Side-chain changes in a minibinder against a RelE/ParE family toxin

The target was a type II toxin-antitoxin system RelE/ParE family toxin from Pseudomonadota.

Target sequence: MKVEFHPDALAEYEDAAHYYAECQPGLEVRFIAAVEHTLQQISDAPESWRILEEDVHWHLTRVFHYAALYTIEKDYVLIIAVMH

Starting binder sequence: QPRPTFREFYNRRKNELAEEGLFNEEEMEELVERKKQEKKKEEEEEDEDDDDDDEDAEAWYIYMEVVLDLILENYGKEFLEYIRDKREEFRRQ

Here is the predicted structure of the unmutated complex.
Amino acid sequence: MKVEFHPDALAEYEDAAHYYAECQPGLEVRFIAAVEHTLQQISDAPESWRILEEDVHWHLTRVFHYAALYTIEKDYVLIIAVMH
Amino acid sequence: QPRPTFREFYNRRKNELAEEGLFNEEEMEELVERKKQEKKKEEEEEDEDDDDDDEDAEAWYIYMEVVLDLILENYGKEFLEYIRDKREEFRRQ
Repeated sequence: MKVEFHPDALAEYEDAAHYYAECQPGLEVRFIAAVEHTLQQISDAPESWRILEEDVHWHLTRVFHYAALYTIEKDYVLIIAVMH
Repeated sequence: QPRPTFREFYNRRKNELAEEGLFNEEEMEELVERKKQEKKKEEEEEDEDDDDDDEDAEAWYIYMEVVLDLILENYGKEFLEYIRDKREEFRRQ
């Protein structure tokens, strides 16, 4: 299923990646990989992860301690937040 | 007028729970510890991850979920309104 980002969520994701790049070269690559893994899990099985309310869901990254808050739309998943 | 991020929404509602006496850190520490023990039992019965002895990460996820559950129980209407607003913002783009 296609994944789309609310602009605020995309900005949060980009800011976090930038932060890790400034901390240590290469760390942002690992962070992006962790988030992309979580997004792939959501894309593959959007209804499989914790339901908060109706079509609003919550799924955690394995590392870096982020959570993806998302909604299931008709043709896509909308990422509302990437929160630490 | 800027719309809050979910992190801002979450933190605001957590503060409101504390002001109303529905949330305090001492009770949270006990609850998080109890849920950690429950989660370790479940992992023993299911799959074991090779490198899942990161207790700080586990505690953080448990803490976040407990606060989220309290927000949903006490501010469920506000949560759904927040989500609806975010969906509409995206659709207008």

All structures and binding changes described here were predicted by computation, not measured experimentally.

(1) The change p.Tyr10Trp, in helix 1 of the binder, left predicted binding unchanged. Tyrosine packed against target Met83, and the larger indole also reached target Trp58, to no evident benefit. The starting design remained the parent, the best design so far and the basis for the next variant.

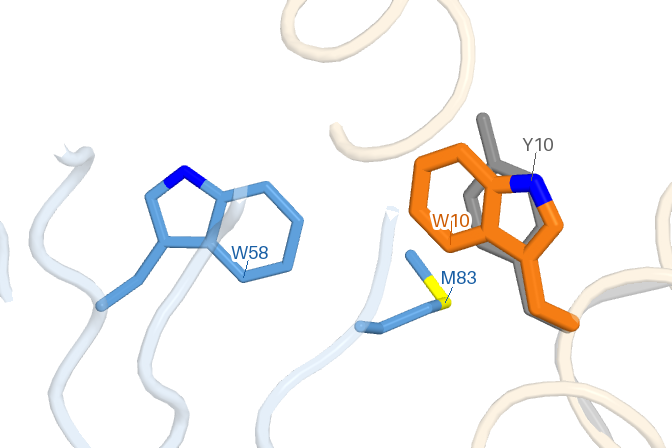
The p.Tyr10Trp change beside target Trp58 and Met83, with the old side chain gray, the new one orange and target residues blue. In every panel, a dashed line is a polar contact in that particular model; the text goes by what most predictions agree on, which may be fewer bonds.

(2) With p.Gln93Leu, at the binder's C-terminus, the variant ranked level with the parent. Both side chains lay against target Pro7, and making that contact more hydrophobic brought no gain. Gln93 stayed.

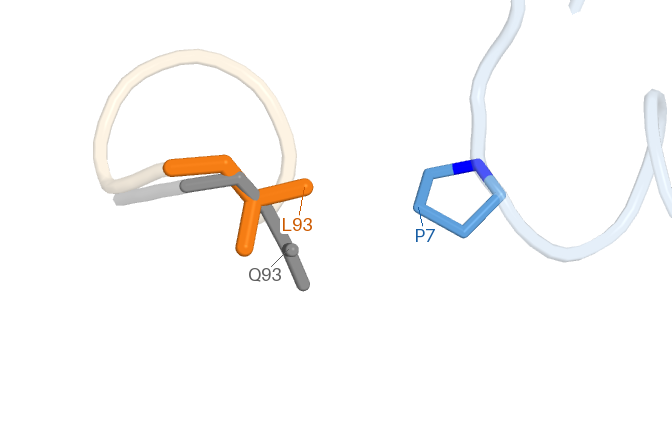
The p.Gln93Leu change beside target Pro7.

(3) Introducing p.Glu38Ala into helix 2 made no difference to predicted binding. Neither residue touched the target consistently, and the change was not kept.

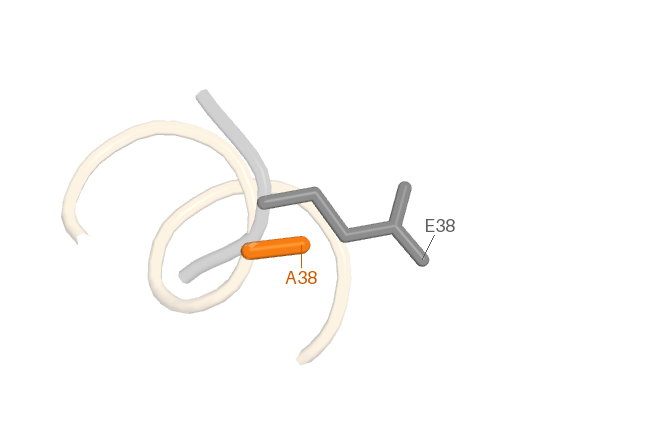
The p.Glu38Ala change, with no target residue near enough to show.

(4) The p.Asp69Glu variant, in helix 3, ranked alongside the parent. Either carboxylate formed a salt bridge with target Arg50, suggesting that this pairing tolerated an extra methylene. Asp69 was retained.

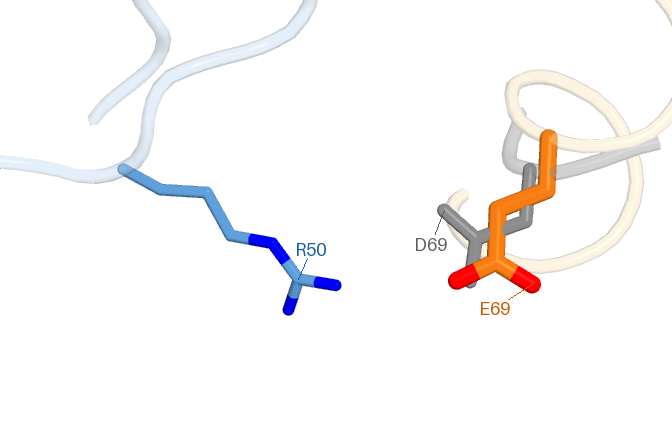
The p.Asp69Glu change beside target Arg50.

(5) Together, p.Tyr10Lys in helix 1 and p.Glu89Leu in helix 3 reduced predicted binding. Lys10 only grazed target Met83 and His84, whereas tyrosine had packed on Met83. Leu89 removed a like charge near target Asp8, but gave up glutamate's hydrogen bond and most of its packing with target His6. Either loss could have been responsible, and both changes were dropped.

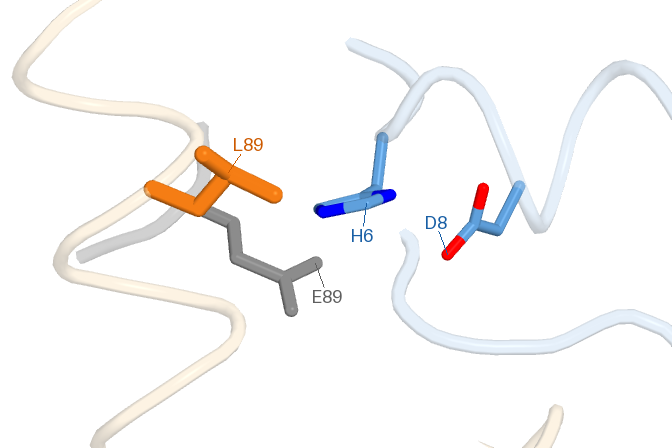
The p.Glu89Leu change beside target His6 and Asp8.

(6) The combination of p.Gln1Ser at the N-terminus and p.Arg7Lys in helix 1 improved predicted binding. Position 1 had no stable target contact in either form. Lys7 kept arginine's packing on target Met83 and added a hydrogen bond to the backbone of target His84, while binder Glu65 gained one to target Trp58. These bonds offered a plausible explanation, although neither change was tested alone. This variant became the parent.

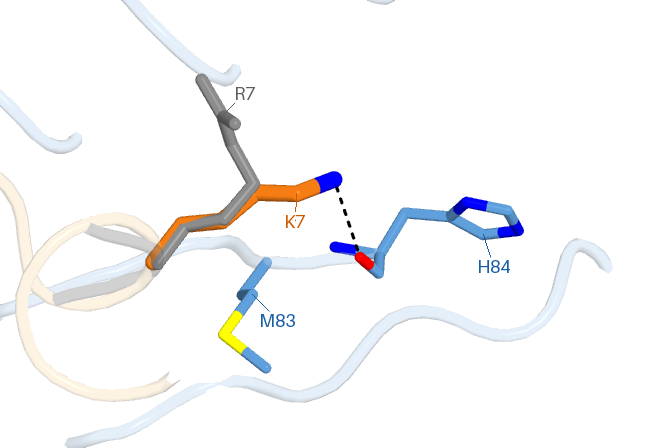
The p.Arg7Lys change beside target Met83 and His84.

(7) Carrying p.Phe79Tyr and p.Arg91Gln, both in helix 3, the next variant ranked far worse and was discarded. Phe79 had packed on target Leu52, Glu53 and Val56; the more polar tyrosine lost Val56. Neutral Gln91 could not preserve arginine's salt bridge to target Glu73. The costs of the hydrophobic and electrostatic losses could not be separated.

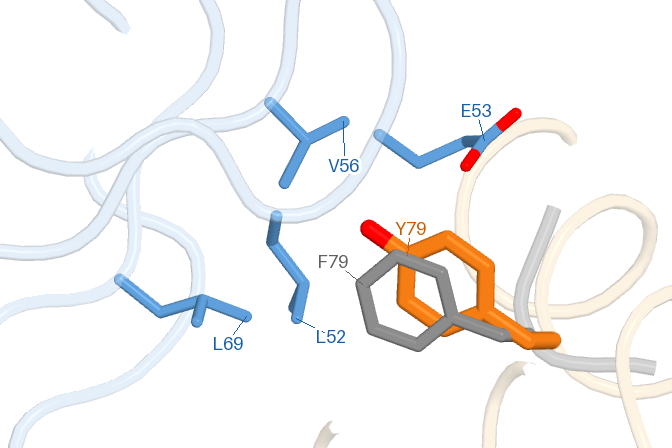
The p.Phe79Tyr change among target Leu52, Glu53, Val56 and Leu69.

(8) Pairing p.Ser1Arg with p.Ala57Ser in helix 3 reduced predicted binding. Position 1 still lacked a steady contact, and Ser57 added a hydrogen bond to target His65 while keeping alanine's packing there. Binder Glu89 lost its packing on target His6, but the contacts gave no clear explanation. The parent was kept.

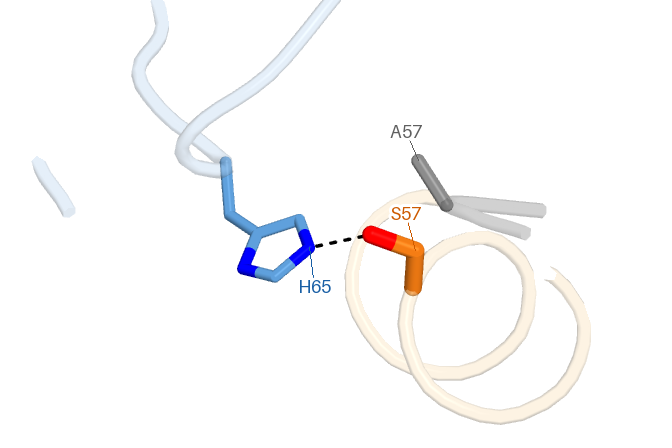
The p.Ala57Ser change beside target His65.

(9) After p.Asp50Glu, in the binder loop before helix 3, predicted binding was essentially the same. Neither acid engaged the target steadily, and Asp50 stayed.

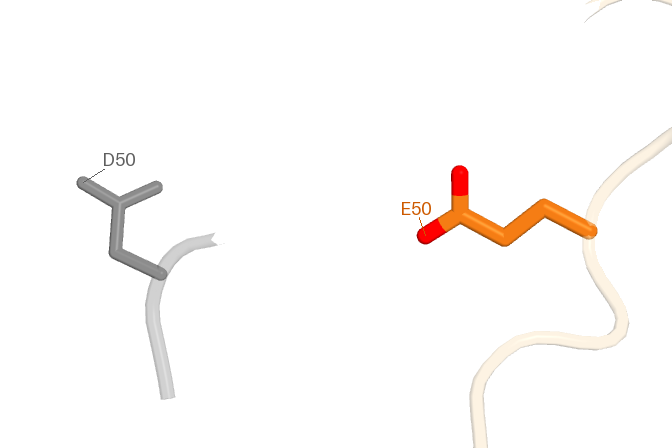
The p.Asp50Glu change, with the old binder overlaid on the new pose and no target residue near enough to show.

(10) The helix 3 change p.Arg87Phe ranked worse than the parent. Arginine had formed salt bridges with target Asp55 and Glu73 and packed on Thr71. Phenylalanine lay instead against target His6 and Ile80, and the pose shifted. The acidic patch appeared to need a positive partner, so Arg87 was retained.

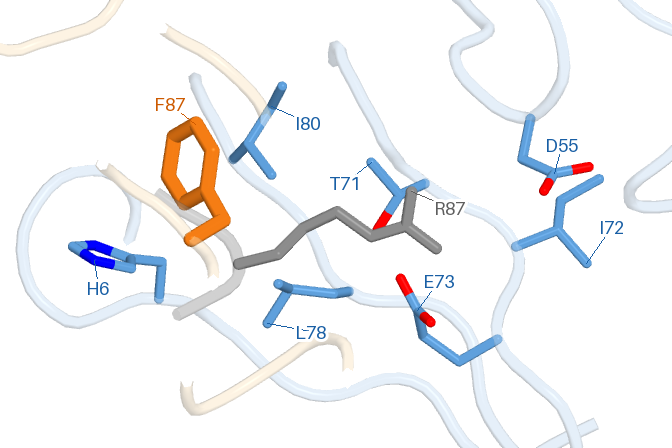
The p.Arg87Phe change among target His6, Asp55, Thr71, Glu73 and Ile80.

(11) With p.Asp54Gln and p.Arg87Pro, both in helix 3, predicted binding was reduced. Position 54 made no lasting contact before or after. Pro87 lost the salt bridges and sat against target His6 and Pro7 in a shifted pose. Proline can also distort a helix, but loss of the positive charge was the feature shared with variant 10. Neither change was kept.

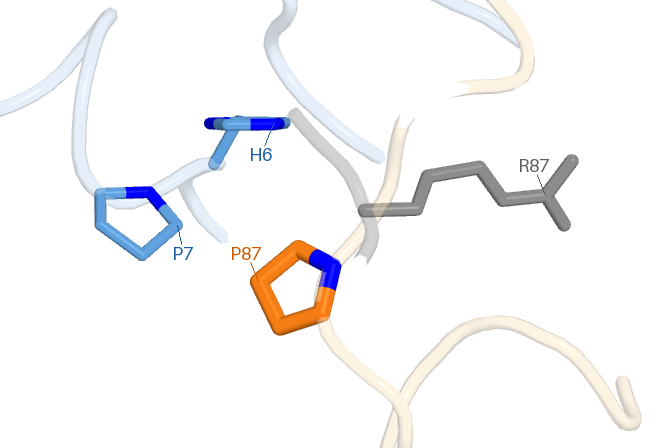
The p.Arg87Pro change beside target His6 and Pro7, with the old binder overlaid on the new pose.

(12) The p.Met64Gln variant, in helix 3, ranked better. In the parent, methionine packed on target Trp58. Glutamine packed on target Met83 and hydrogen-bonded to the backbone of His84, which suggested that a similarly sized side chain with a polar tip suited this site. The gain came despite the loss of binder Tyr61's hydrogen bond to the target Thr61 backbone, weaker contact with target His65, and the approach of binder Lys35 to the like-charged target Arg50. This variant became the parent.

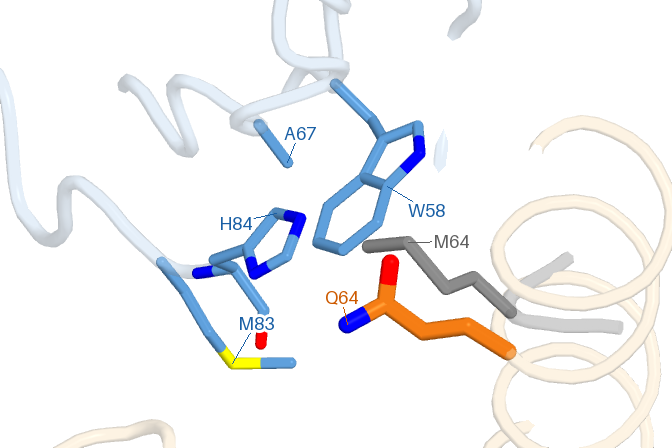
The p.Met64Gln change among target Trp58, Ala67, Met83 and His84.

(13) Combining p.Ala57Glu and p.Phe79His in helix 3 sharply reduced predicted binding. Ala57 had only brushed target His65, while Phe79 had covered target Leu52, Glu53 and Val56. The variant could not be placed reliably, so its contacts were unknown. A poor match between polar histidine and that largely hydrophobic patch would agree with variant 7, but Glu57 may have contributed. Both changes were rejected.

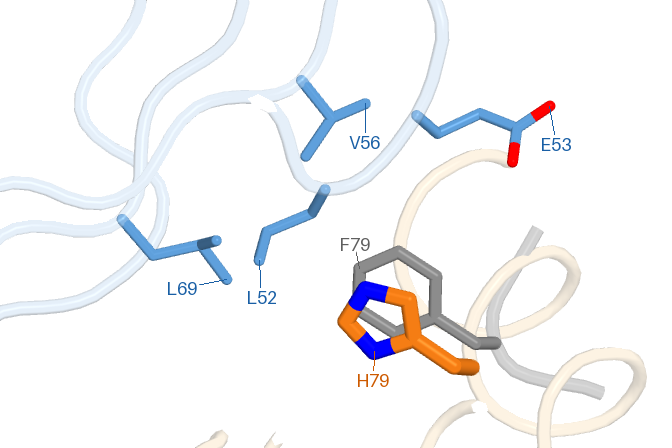
The p.Phe79His change among target Leu52, Glu53, Val56 and Leu69.

(14) For p.Lys86His, in helix 3, the ranking was far worse. Histidine preserved lysine's packing on target His6 and Ile80 but lost its salt bridge to Asp8, probably because it is shorter and mostly uncharged. A new bridge from binder Arg3 to target Asp8 did not compensate. Lys86 stayed.

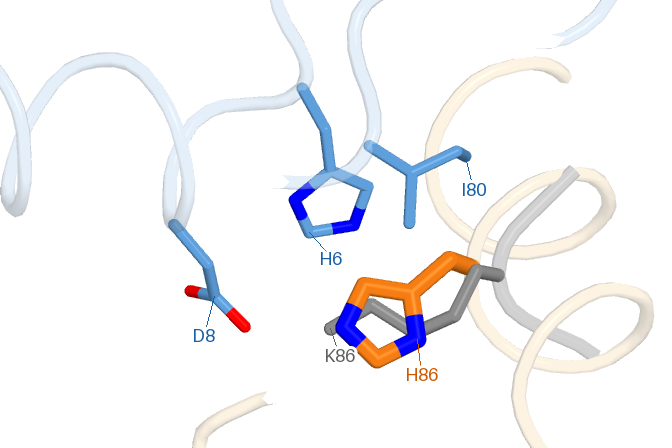
The p.Lys86His change beside target His6, Asp8 and Ile80.

(15) The helix 1 change p.Phe6Ala greatly reduced predicted binding. The phenyl ring had packed on target Leu69, Ala81 and Met83, which alanine scarcely reached, presumably leaving this hydrophobic surface poorly covered. Binder Gln64 also lost its contacts with target Met83 and His84. The change was discarded.

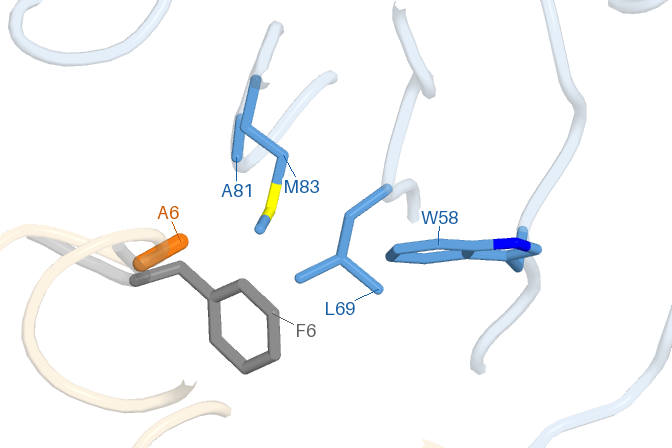
The p.Phe6Ala change among target Trp58, Leu69, Ala81 and Met83.

(16) With p.Glu48Asp, in the binder loop before helix 3, the variant ranked far worse. Neither acid held a steady target contact, so local contacts did not explain the result. Binder Gln64 again lost target Met83 and His84, hinting at an indirect effect. Glu48 was retained.

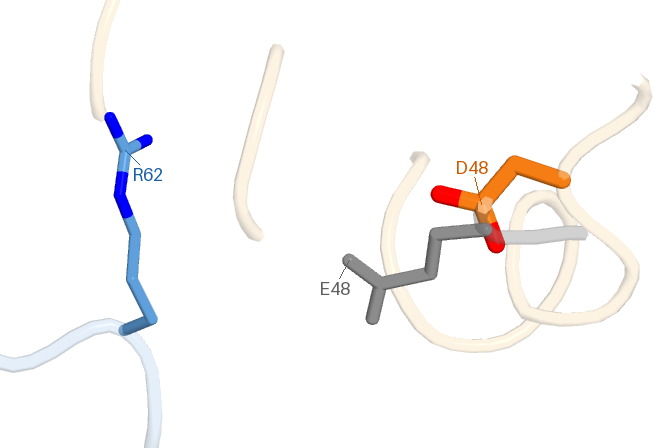
The p.Glu48Asp change near target Arg62.

(17) Predicted binding under p.Phe6Trp was much reduced. Tryptophan kept phenylalanine's contacts with target Leu69, Ala81 and Met83 and added Trp58. However, binder Lys7 and Gln64 lost their packing on target Met83, and Gln64 lost its hydrogen bond to target His84. Taken with variant 15, this suggested a site sized for phenylalanine, where a larger ring displaced its neighbours. Phe6 stayed.

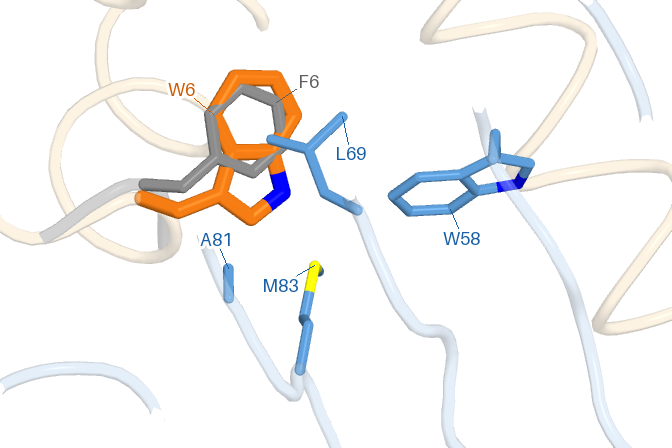
The p.Phe6Trp change among target Trp58, Leu69, Ala81 and Met83.

(18) The helix 3 pair p.Ala57Gly and p.Leu80Arg ranked worse and was dropped. Position 57 remained marginal to target His65, and Arg80 added a salt bridge to target Glu53 while keeping leucine's packing there. Glycine's low helix propensity, or binder Gln64's lost packing on target Met83, may have outweighed that bridge; neither change was isolated.

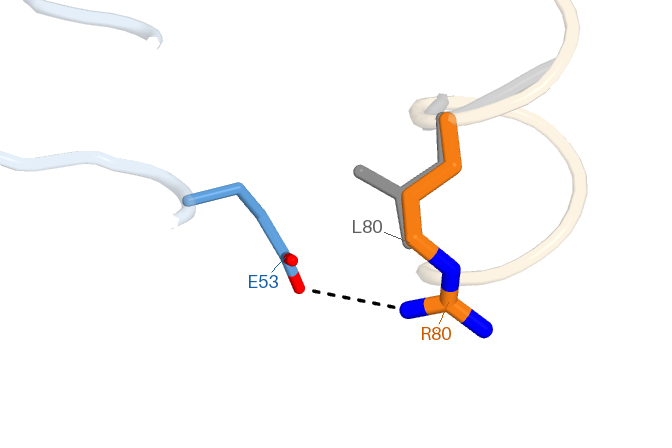
The p.Leu80Arg change beside target Glu53.

(19) The p.Lys86Tyr change strongly reduced predicted binding and was not kept. Tyrosine packed on target His6, Asp8 and Ile80 but could not form lysine's salt bridge to Asp8, and binder Gln64 lost target Met83 and His84. As in variant 14, ring packing seemed a poor substitute for positive charge.

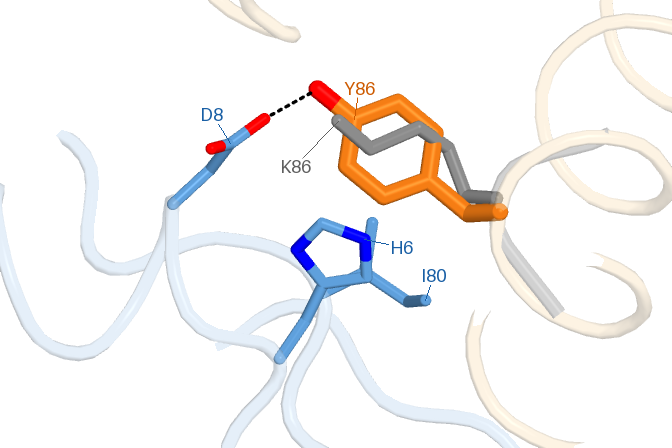
The p.Lys86Tyr change beside target His6, Asp8 and Ile80.

The best design overall was variant 12, carrying p.Gln1Ser, p.Arg7Lys and p.Met64Gln. It ranked far better than the starting design, and its interface was predicted with confidence.

Final binder sequence: SPRPTFKEFYNRRKNELAEEGLFNEEEMEELVERKKQEKKKEEEEEDEDDDDDDEDAEAWYIYQEVVLDLILENYGKEFLEYIRDKREEFRRQ

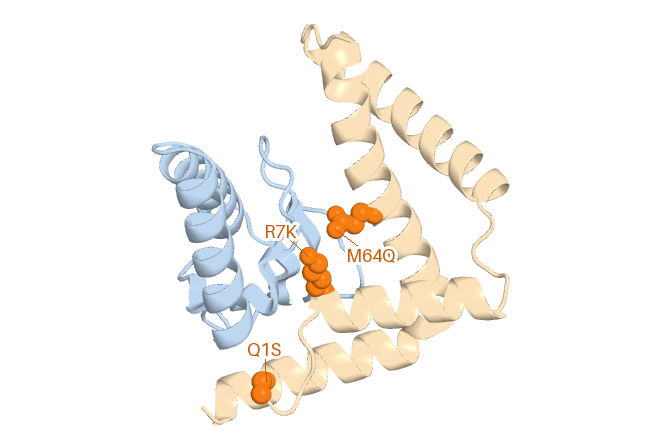
The final complex, with the target pale blue, the binder pale orange and side chains differing from the start as orange spheres.

The predictions favored a binder that covered the target's hydrophobic patches with well-fitted side chains. Phenylalanine at binder position 6 suited target Leu69, Ala81 and Met83 better than either alanine or tryptophan. Binder Phe79 covered target Leu52 and Val56, and both variants with more polar rings there ranked far worse, though each carried another change. Binder Leu68, Leu72, Ile83 and Phe90 supplied further packing but were never varied. Near target Met83 and His84, the predictions favored binder Gln64, which combined packing with a backbone hydrogen bond, alongside Lys7 and an aromatic residue at position 10.

Long, positive side chains were favored opposite the target's acids: binder Lys86 for Asp8, Arg87 for Asp55 and Glu73, and, less certainly, Arg91 for Glu73. Either acid at binder position 69 served target Arg50. The predictions argued against exchanging these positive charges for neutral residues, resizing Phe6, or disturbing Gln64's contacts, even through a conservative change such as p.Glu48Asp. An added contact alone was no guarantee of better predicted binding.